A methionine on a loop of the target, an SMI1/KNR4 family protein from Euryarchaeota, lay among several side chains of an 83-residue minibinder in the starting complex. All structures and outcomes described here were computational predictions, and none was measured experimentally.

Target sequence: MRRNPGNAIANARLELQDVIEEILRKHRIDPGDHNYDMRLRMPTYLDPFTGRIDSYESAGQNGDPILFVKKMGGKFIRMGQYYEMNGDHTSDPVIAMDAGSSYWVPVRIDRAVGDIFCYYNENGRRVMYPDKIEEFMSIQRMFAQKIREQGWLDSGIKLKRK

Starting binder sequence: MTAREAFDALTPEDKAMVLAQRREVLADAEEEGFSDDEIETARLFLAMLVAYLLAKNGISPPVEADPEEFEEVLEEAAEEEAR

Backbone model:
Amino acid sequence: MRRNPGNAIANARLELQDVIEEILRKHRIDPGDHNYDMRLRMPTYLDPFTGRIDSYESAGQNGDPILFVKKMGGKFIRMGQYYEMNGDHTSDPVIAMDAGSSYWVPVRIDRAVGDIFCYYNENGRRVMYPDKIEEFMSIQRMFAQKIREQGWLDSGIKLKRK
Amino acid sequence: MTAREAFDALTPEDKAMVLAQRREVLADAEEEGFSDDEIETARLFLAMLVAYLLAKNGISPPVEADPEEFEEVLEEAAEEEAR
Repeated sequence: MRRNPGNAIANARLELQDVIEEILRKHRIDPGDHNYDMRLRMPTYLDPFTGRIDSYESAGQNGDPILFVKKMGGKFIRMGQYYEMNGDHTSDPVIAMDAGSSYWVPVRIDRAVGDIFCYYNENGRRVMYPDKIEEFMSIQRMFAQKIREQGWLDSGIKLKRK
Repeated sequence: MTAREAFDALTPEDKAMVLAQRREVLADAEEEGFSDDEIETARLFLAMLVAYLLAKNGISPPVEADPEEFEEVLEEAAEEEAR
């Protein structure tokens, strides 16, 4: 008996958490670590005419996406995809969560079409916006699916540190 | 809508699932030695779970809520279940 029939709500853990943790572990990063800055590119092709090989400049400058996952302060984790355009790292969306425990919590999504705020902390007062959580869940699910479909689990290559 | 009203609006199955998740969180906290901050984050996760379950069942969750109020409601409900 491999699958529980509780496909609705029995597991509320975010799909995005699952895929990002699997990617982090494949690159020898413990998701529970306090700080990390993982940036991945896709493999490139050696052009037999130009002799071009994979480089940091080539990975971003040709419009290939860079997947980033950055955790700071033991809690705040941000992720997204960006393209290096004229030295600009434009990313849309950027998804932020509280990864301060093994149960990652929706915080916000930054988007060109409008931000979503699920949680806000001001002057020691915690405020949640429960009516925004379903939209967050939809977006994180789509992003997790995109990450899987693009092949980041199998093909992503760590960028060299700047 | 208050945190009490939000929890009370869940189906009996969803209430039981939230309380089961709370038990799992507390067990993990004991076994792994969660700090106070880690416990607080995990409790916030439980509050978000209540809001998600309401929305998924077509019940409009509150526009704004205090997560500590959800924690108080869940703690009371867990004590009632343990009787």

Each variant carried binder substitutions made in the baseline, the best design up to that point, and was compared with it.

## Variant 1: Asp37Glu+Glu38Leu

The binder was altered by Asp37Glu+Glu38Leu in helix 3, where Asp37 grazed target Lys75 and Glu38 lay against target Ser101. Its predicted grip was thereby greatly loosened. No reliable binding arrangement emerged, and the effects of lengthening one acid and removing the other could not be separated.

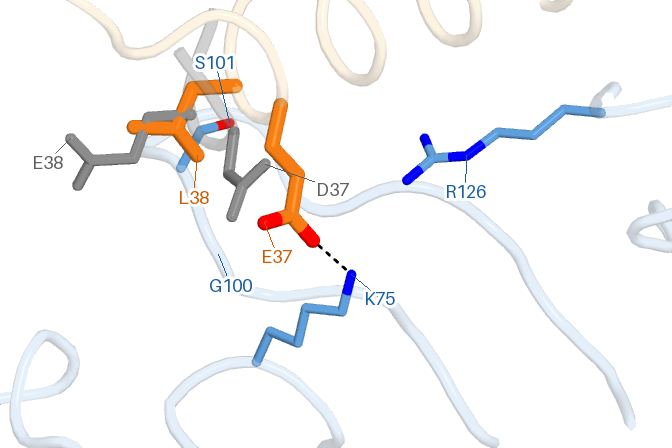
Asp37Glu+Glu38Leu, with old side chains in gray, new ones in orange, and target Lys75, Gly100, Ser101 and Arg126 in blue. These views use one predicted model apiece and draw its polar contacts as dashes; only those that persist from model to model count as bonds in the text.

## Variant 2: Val63Lys

Val63, in the binder's strand, rested on target Asp131. The Val63Lys variant showed essentially unchanged predicted binding and was not retained. Lysine kept the contact but formed no salt bridge, which may explain why the complementary charge added nothing.

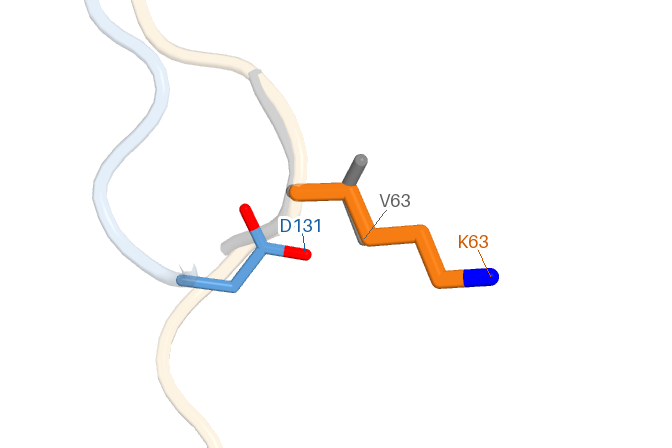
Val63Lys beside target Asp131.

## Variant 3: Asp28Glu+Ala42Met

Asp28 in helix 2 hydrogen-bonded to target Tyr103, while Ala42 in helix 3 just reached target Ser101 and Tyr103. With Asp28Glu+Ala42Met, modelled binding deteriorated sharply. The binder could not be placed with confidence, possibly because added bulk crowded this target loop.

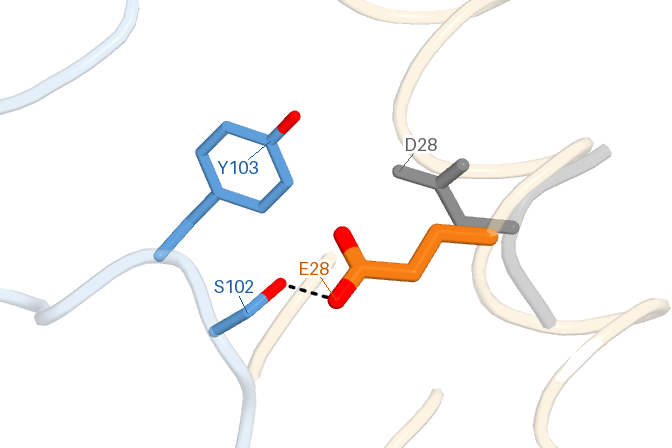
Asp28Glu near target Ser102 and Tyr103.

## Variant 4: Asp28Val

Asp28Val replaced the same hydrogen-bonding partner of target Tyr103 with a nonpolar residue. Predicted affinity stayed about the same, and the baseline was kept. Valine lay against the tyrosine, perhaps compensating for the missing bond, while binder Thr41 lost its hydrogen bond to target Lys75.

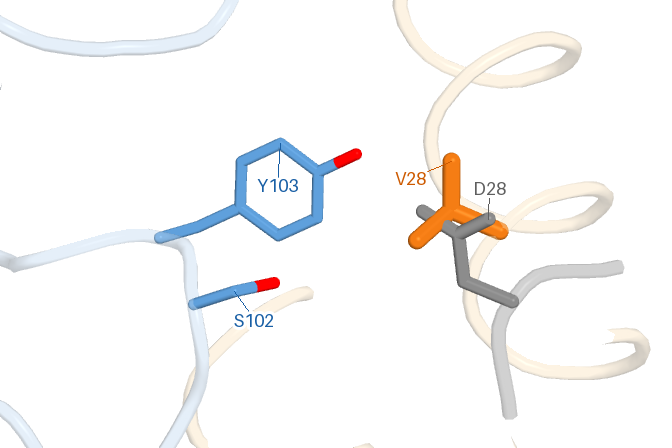
Asp28Val near target Ser102 and Tyr103.

## Variant 5: Met17Phe+Leu44Val

Met17Phe+Leu44Val altered a helix 2 methionine touching target Ile9 and a helix 3 leucine touching target Val105 and Tyr119. The predicted grip tightened, and this became the baseline. Phe17 met target Asn11, Val44 kept both of leucine's partners, and binder Thr41 lost contact with target Lys75 and Asp98. Nonpolar fit may have improved, but neither substitution was tested alone.

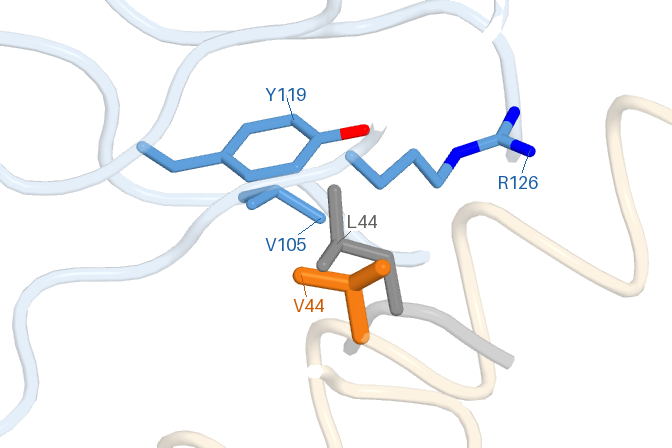
Leu44Val with target Val105, Tyr119 and Arg126.

## Variant 6: Val25Trp

Val25 in helix 2 sat against target Tyr103. The Val25Trp variant showed greatly reduced predicted binding. No dependable complex was obtained, suggesting that the indole ring was too large for the space beside the tyrosine.

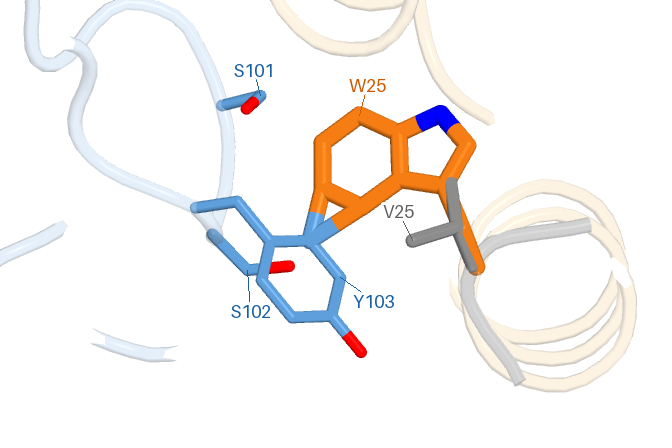
Val25Trp near target Ser101, Ser102 and Tyr103.

## Variant 7: Ala55His

Ala55 in helix 3 contacted target Glu134. With Ala55His, computed binding deteriorated relative to the baseline. Histidine hydrogen-bonded to the backbone of target Pro130 and touched target Asp131 and Glu134, but binder Pro62 and Phe17 parted from target Pro130 and Asn11, respectively. Accommodating the ring may have cost more than its new contacts returned.

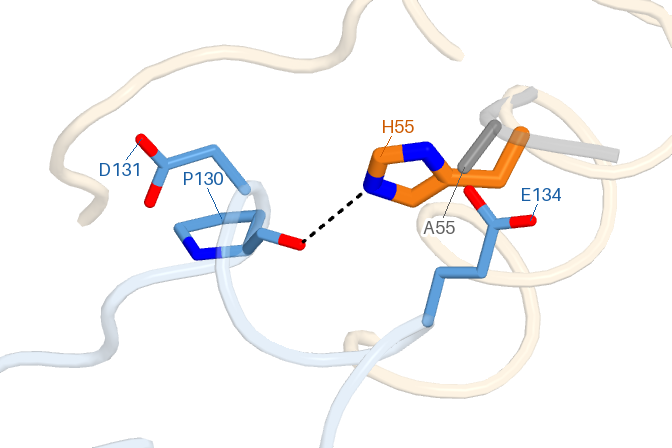
Ala55His with target Pro130, Asp131 and Glu134.

## Variant 8: Val25Tyr+Ala42Asn

Val25 leaned on target Tyr103, and Ala42 lay at the fringe of target Ser101 and Tyr103. Predicted affinity for the Val25Tyr+Ala42Asn variant fell steeply. The binder's placement became uncertain. Crowding by an aromatic residue at position 25 was again plausible, although Asn42 could also have contributed.

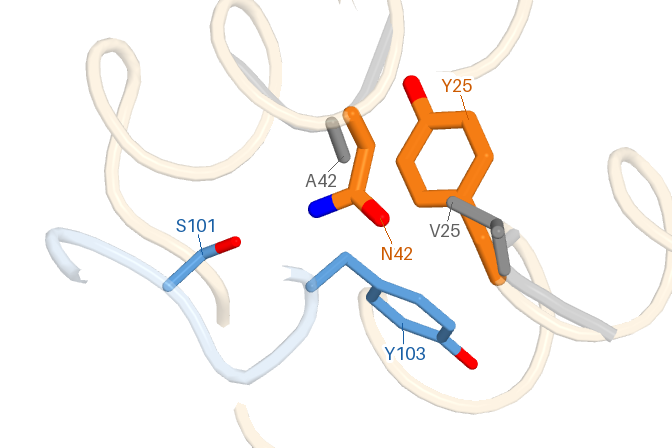
Val25Tyr+Ala42Asn, overlaid on the earlier design's pose, with target Ser101 and Tyr103.

## Variant 9: Gln21Ile+Tyr52Ala

The binder was altered by Gln21Ile+Tyr52Ala. Gln21 in helix 2 had touched target Ala12, while Tyr52 in helix 3 had covered target Ile133, Glu134 and Met137 and hydrogen-bonded to target Arg141. The predicted grip loosened greatly. Ile21 kept its partner, but Ala52 scarcely reached Ile133 and Met137, and binder Phe17 left target Asn11. Loss of the tyrosine ring was the likelier cause, though it was not isolated.

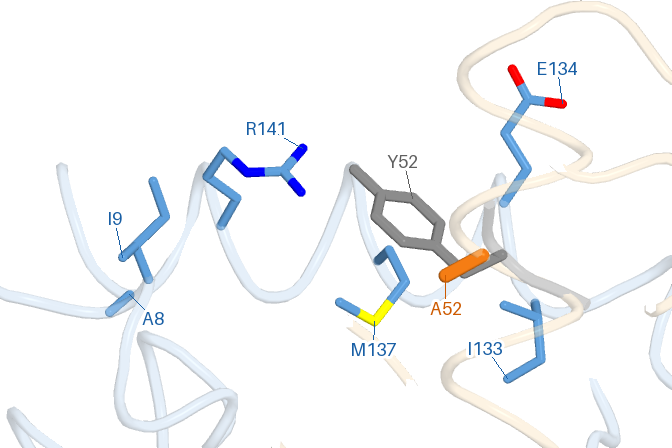
Tyr52Ala with target residues including Ile133, Glu134, Met137 and Arg141.

## Variant 10: Pro67Tyr

Pro67 in helix 4 nestled against target Arg126 and Met128. The Pro67Tyr variant showed reduced predicted binding. Tyrosine retained only Arg126, and binder Phe17 left target Asn11, although binder Asp14 gained a salt bridge to target Arg3. The compact, rigid proline probably fitted better beside Met128.

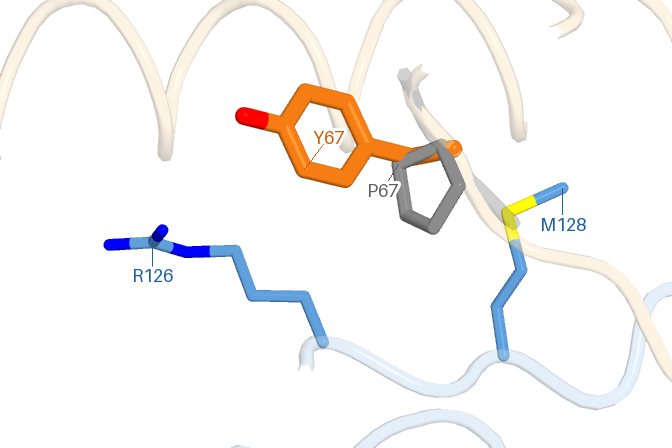
Pro67Tyr with target Arg126 and Met128.

## Variant 11: Asp37Glu+Pro67Tyr

In this baseline, Asp37 formed salt bridges with target Lys75 and Arg126, and Pro67 touched target Arg126 and Met128. With Asp37Glu+Pro67Tyr, modelled binding deteriorated severely. Glu37 bridged only to Lys75, and binder positions 65 and 67 lost Met128 while binder Phe70 gained it. The drop exceeded that for Pro67Tyr alone, suggesting that the longer acid was poorly positioned between the target's positive charges.

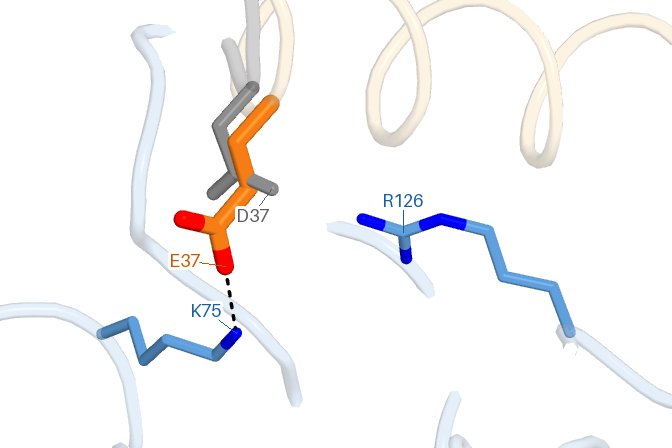
Asp37Glu with target Lys75 and Arg126.

## Variant 12: Ala47Gly+Phe70Arg

Ala47 in helix 3 rested on target Met128, whereas Phe70 in helix 4 had no consistent partner in this baseline. Predicted affinity for the Ala47Gly+Phe70Arg variant went up, and both substitutions were carried forward. Gly47 only brushed Met128 and Arg70 made no persistent contact, so local interactions did not explain the gain. Elsewhere, binder Thr41, Ala55 and Pro62 reached target Gly100, Pro130 and Tyr129, respectively, while binder Asp37 lost its salt bridges and Phe17 left target Asn11.

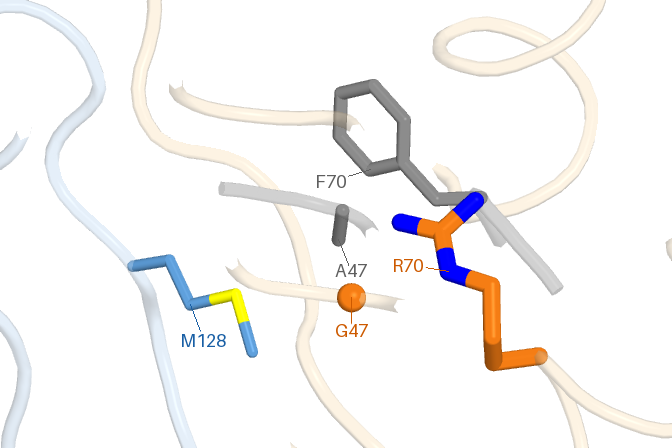
Ala47Gly+Phe70Arg with target Met128.

## Variant 13: Glu32Ala+Phe34Glu

Glu32Ala+Phe34Glu altered a helix 2 glutamate that skimmed target Ser102 and a loop phenylalanine that lay on target Ser101 and Tyr103. The binder's predicted grip was greatly loosened. No trustworthy arrangement remained, plausibly because a charge replaced an aromatic contact, although Glu32Ala could not be excluded.

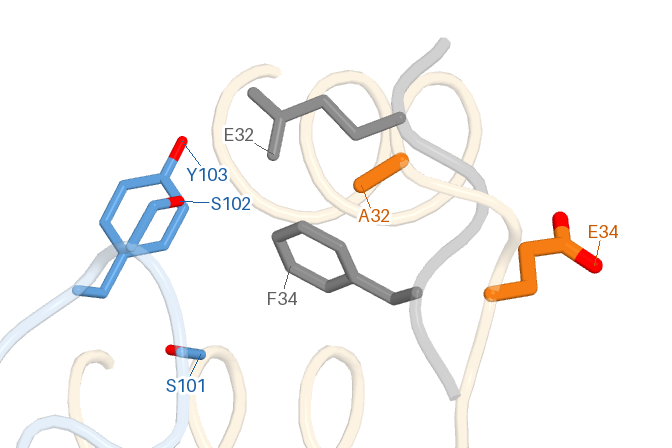
Glu32Ala+Phe34Glu, overlaid on the earlier design's pose, with target Ser101, Ser102 and Tyr103.

## Variant 14: Met48Ser

Met48 in helix 3 reached among target Val105, Pro106, Cys118, Tyr119, Met128 and Ile133. The Met48Ser variant showed much weaker predicted binding. The complex could not be modelled reliably, probably because a short polar side chain left this hydrophobic pocket unfilled.

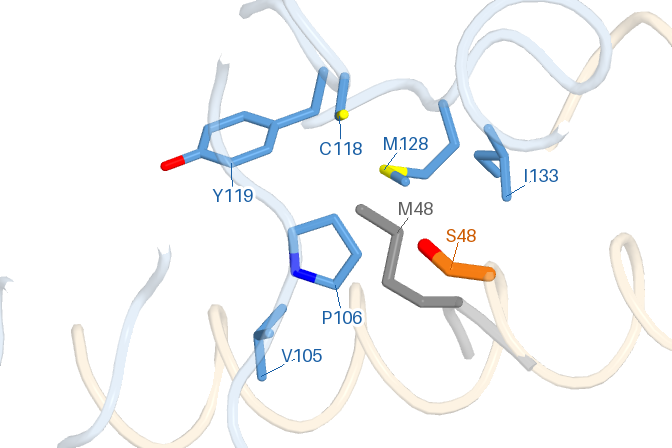
Met48Ser among target Val105, Pro106, Cys118, Tyr119, Met128 and Ile133.

## Variant 15: Met48Phe+Tyr52Gln

Met48Phe+Tyr52Gln changed the same pocket residue along with the tyrosine then touching target Glu134 and Met137. Computed binding held roughly steady, and the baseline was kept. Phe48 preserved all of methionine's partners, and Gln52 contacted target Ile133 and Met137. The binder shifted, with changes that included a restored salt bridge from its Asp37 to target Lys75. The pocket apparently accepted another large nonpolar residue, though the substitutions might have offset each other.

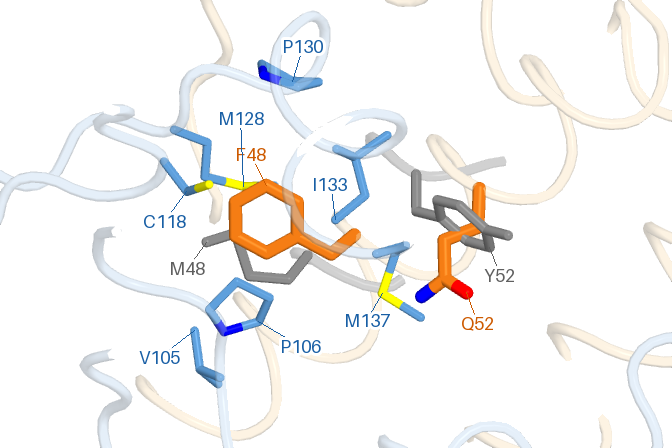
Met48Phe+Tyr52Gln with target residues including Val105, Met128, Ile133 and Met137.

## Variant 16: Asp66Thr

Asp66, in the loop after the binder's strand, had no stable target contact. Predicted affinity for the Asp66Thr variant rose, making it the baseline. Thr66 lay against target Arg125. Binder Val44 and Glu64 gained contacts with target Arg126 and Val127, respectively, and binder Tyr52 regained its hydrogen bond to target Arg141, while binder Val63 and Ala65 lost some packing. The β-branched threonine may have helped align the adjoining strand with the target's.

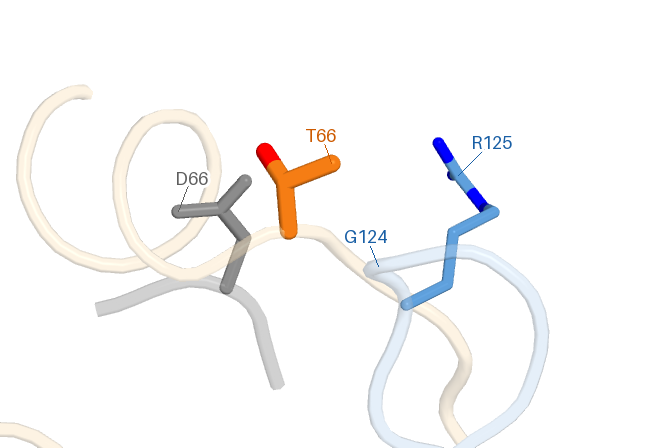
Asp66Thr beside target Gly124 and Arg125.

## Variant 17: Lys56Arg

The binder was altered by Lys56Arg in helix 3, where lysine marginally contacted target Glu134. Its predicted grip stayed much as it was, and the substitution was not retained. Arginine remained equally peripheral, which probably limited its effect, although binder Asp28 lost a salt bridge to target Arg13.

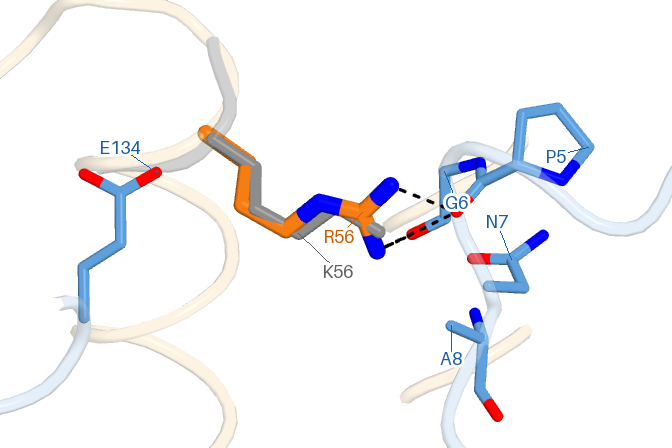
Lys56Arg with target Pro5, Gly6, Asn7, Ala8 and Glu134.

## Final design and target preferences

The best design was variant 16, carrying Met17Phe+Leu44Val+Ala47Gly+Asp66Thr+Phe70Arg. Its predicted binding was far better than that of the starting binder, and its interface was modelled with confidence.

Final binder sequence: MTAREAFDALTPEDKAFVLAQRREVLADAEEEGFSDDEIETARVFLGMLVAYLLAKNGISPPVEATPEEREEVLEEAAEEEAR

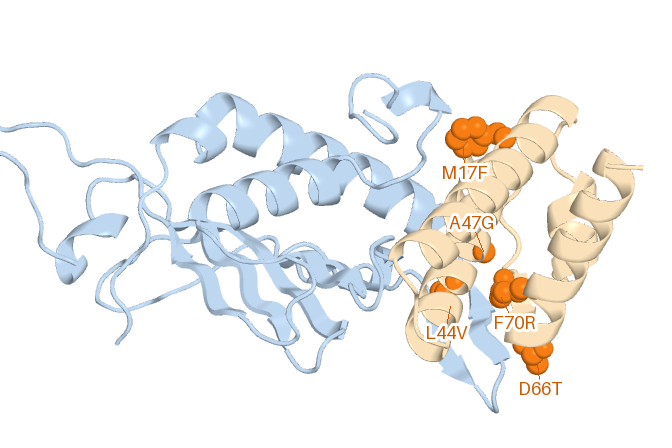
The final complex, with the target in pale blue, the binder in pale orange and side chains differing from the start as orange spheres.

The predictions favored a large hydrophobic side chain at binder position 48, in the pocket around target Val105, Met128 and Ile133, and a residue at 52 long enough to cover target Met137. Compact Val25 and aromatic Phe34 appeared to suit target Tyr103, whereas position 28 accepted aspartate or valine. Threonine was favored at 66, beside a strand whose Val63 and Ala65 formed backbone hydrogen bonds with target Met128 and Arg126. Phe17 with Val44, and Gly47 with Arg70, were supported only as pairs; in the final model, Arg70 touched target Met128 and hydrogen-bonded to the backbone of target Arg126.

The predictions disfavored serine at binder position 48, large aromatics at 25, histidine at 55 and tyrosine at 67. Combined substitutions argued, less conclusively, against alanine at 52, glutamate at 34 or 37, and larger residues at 42.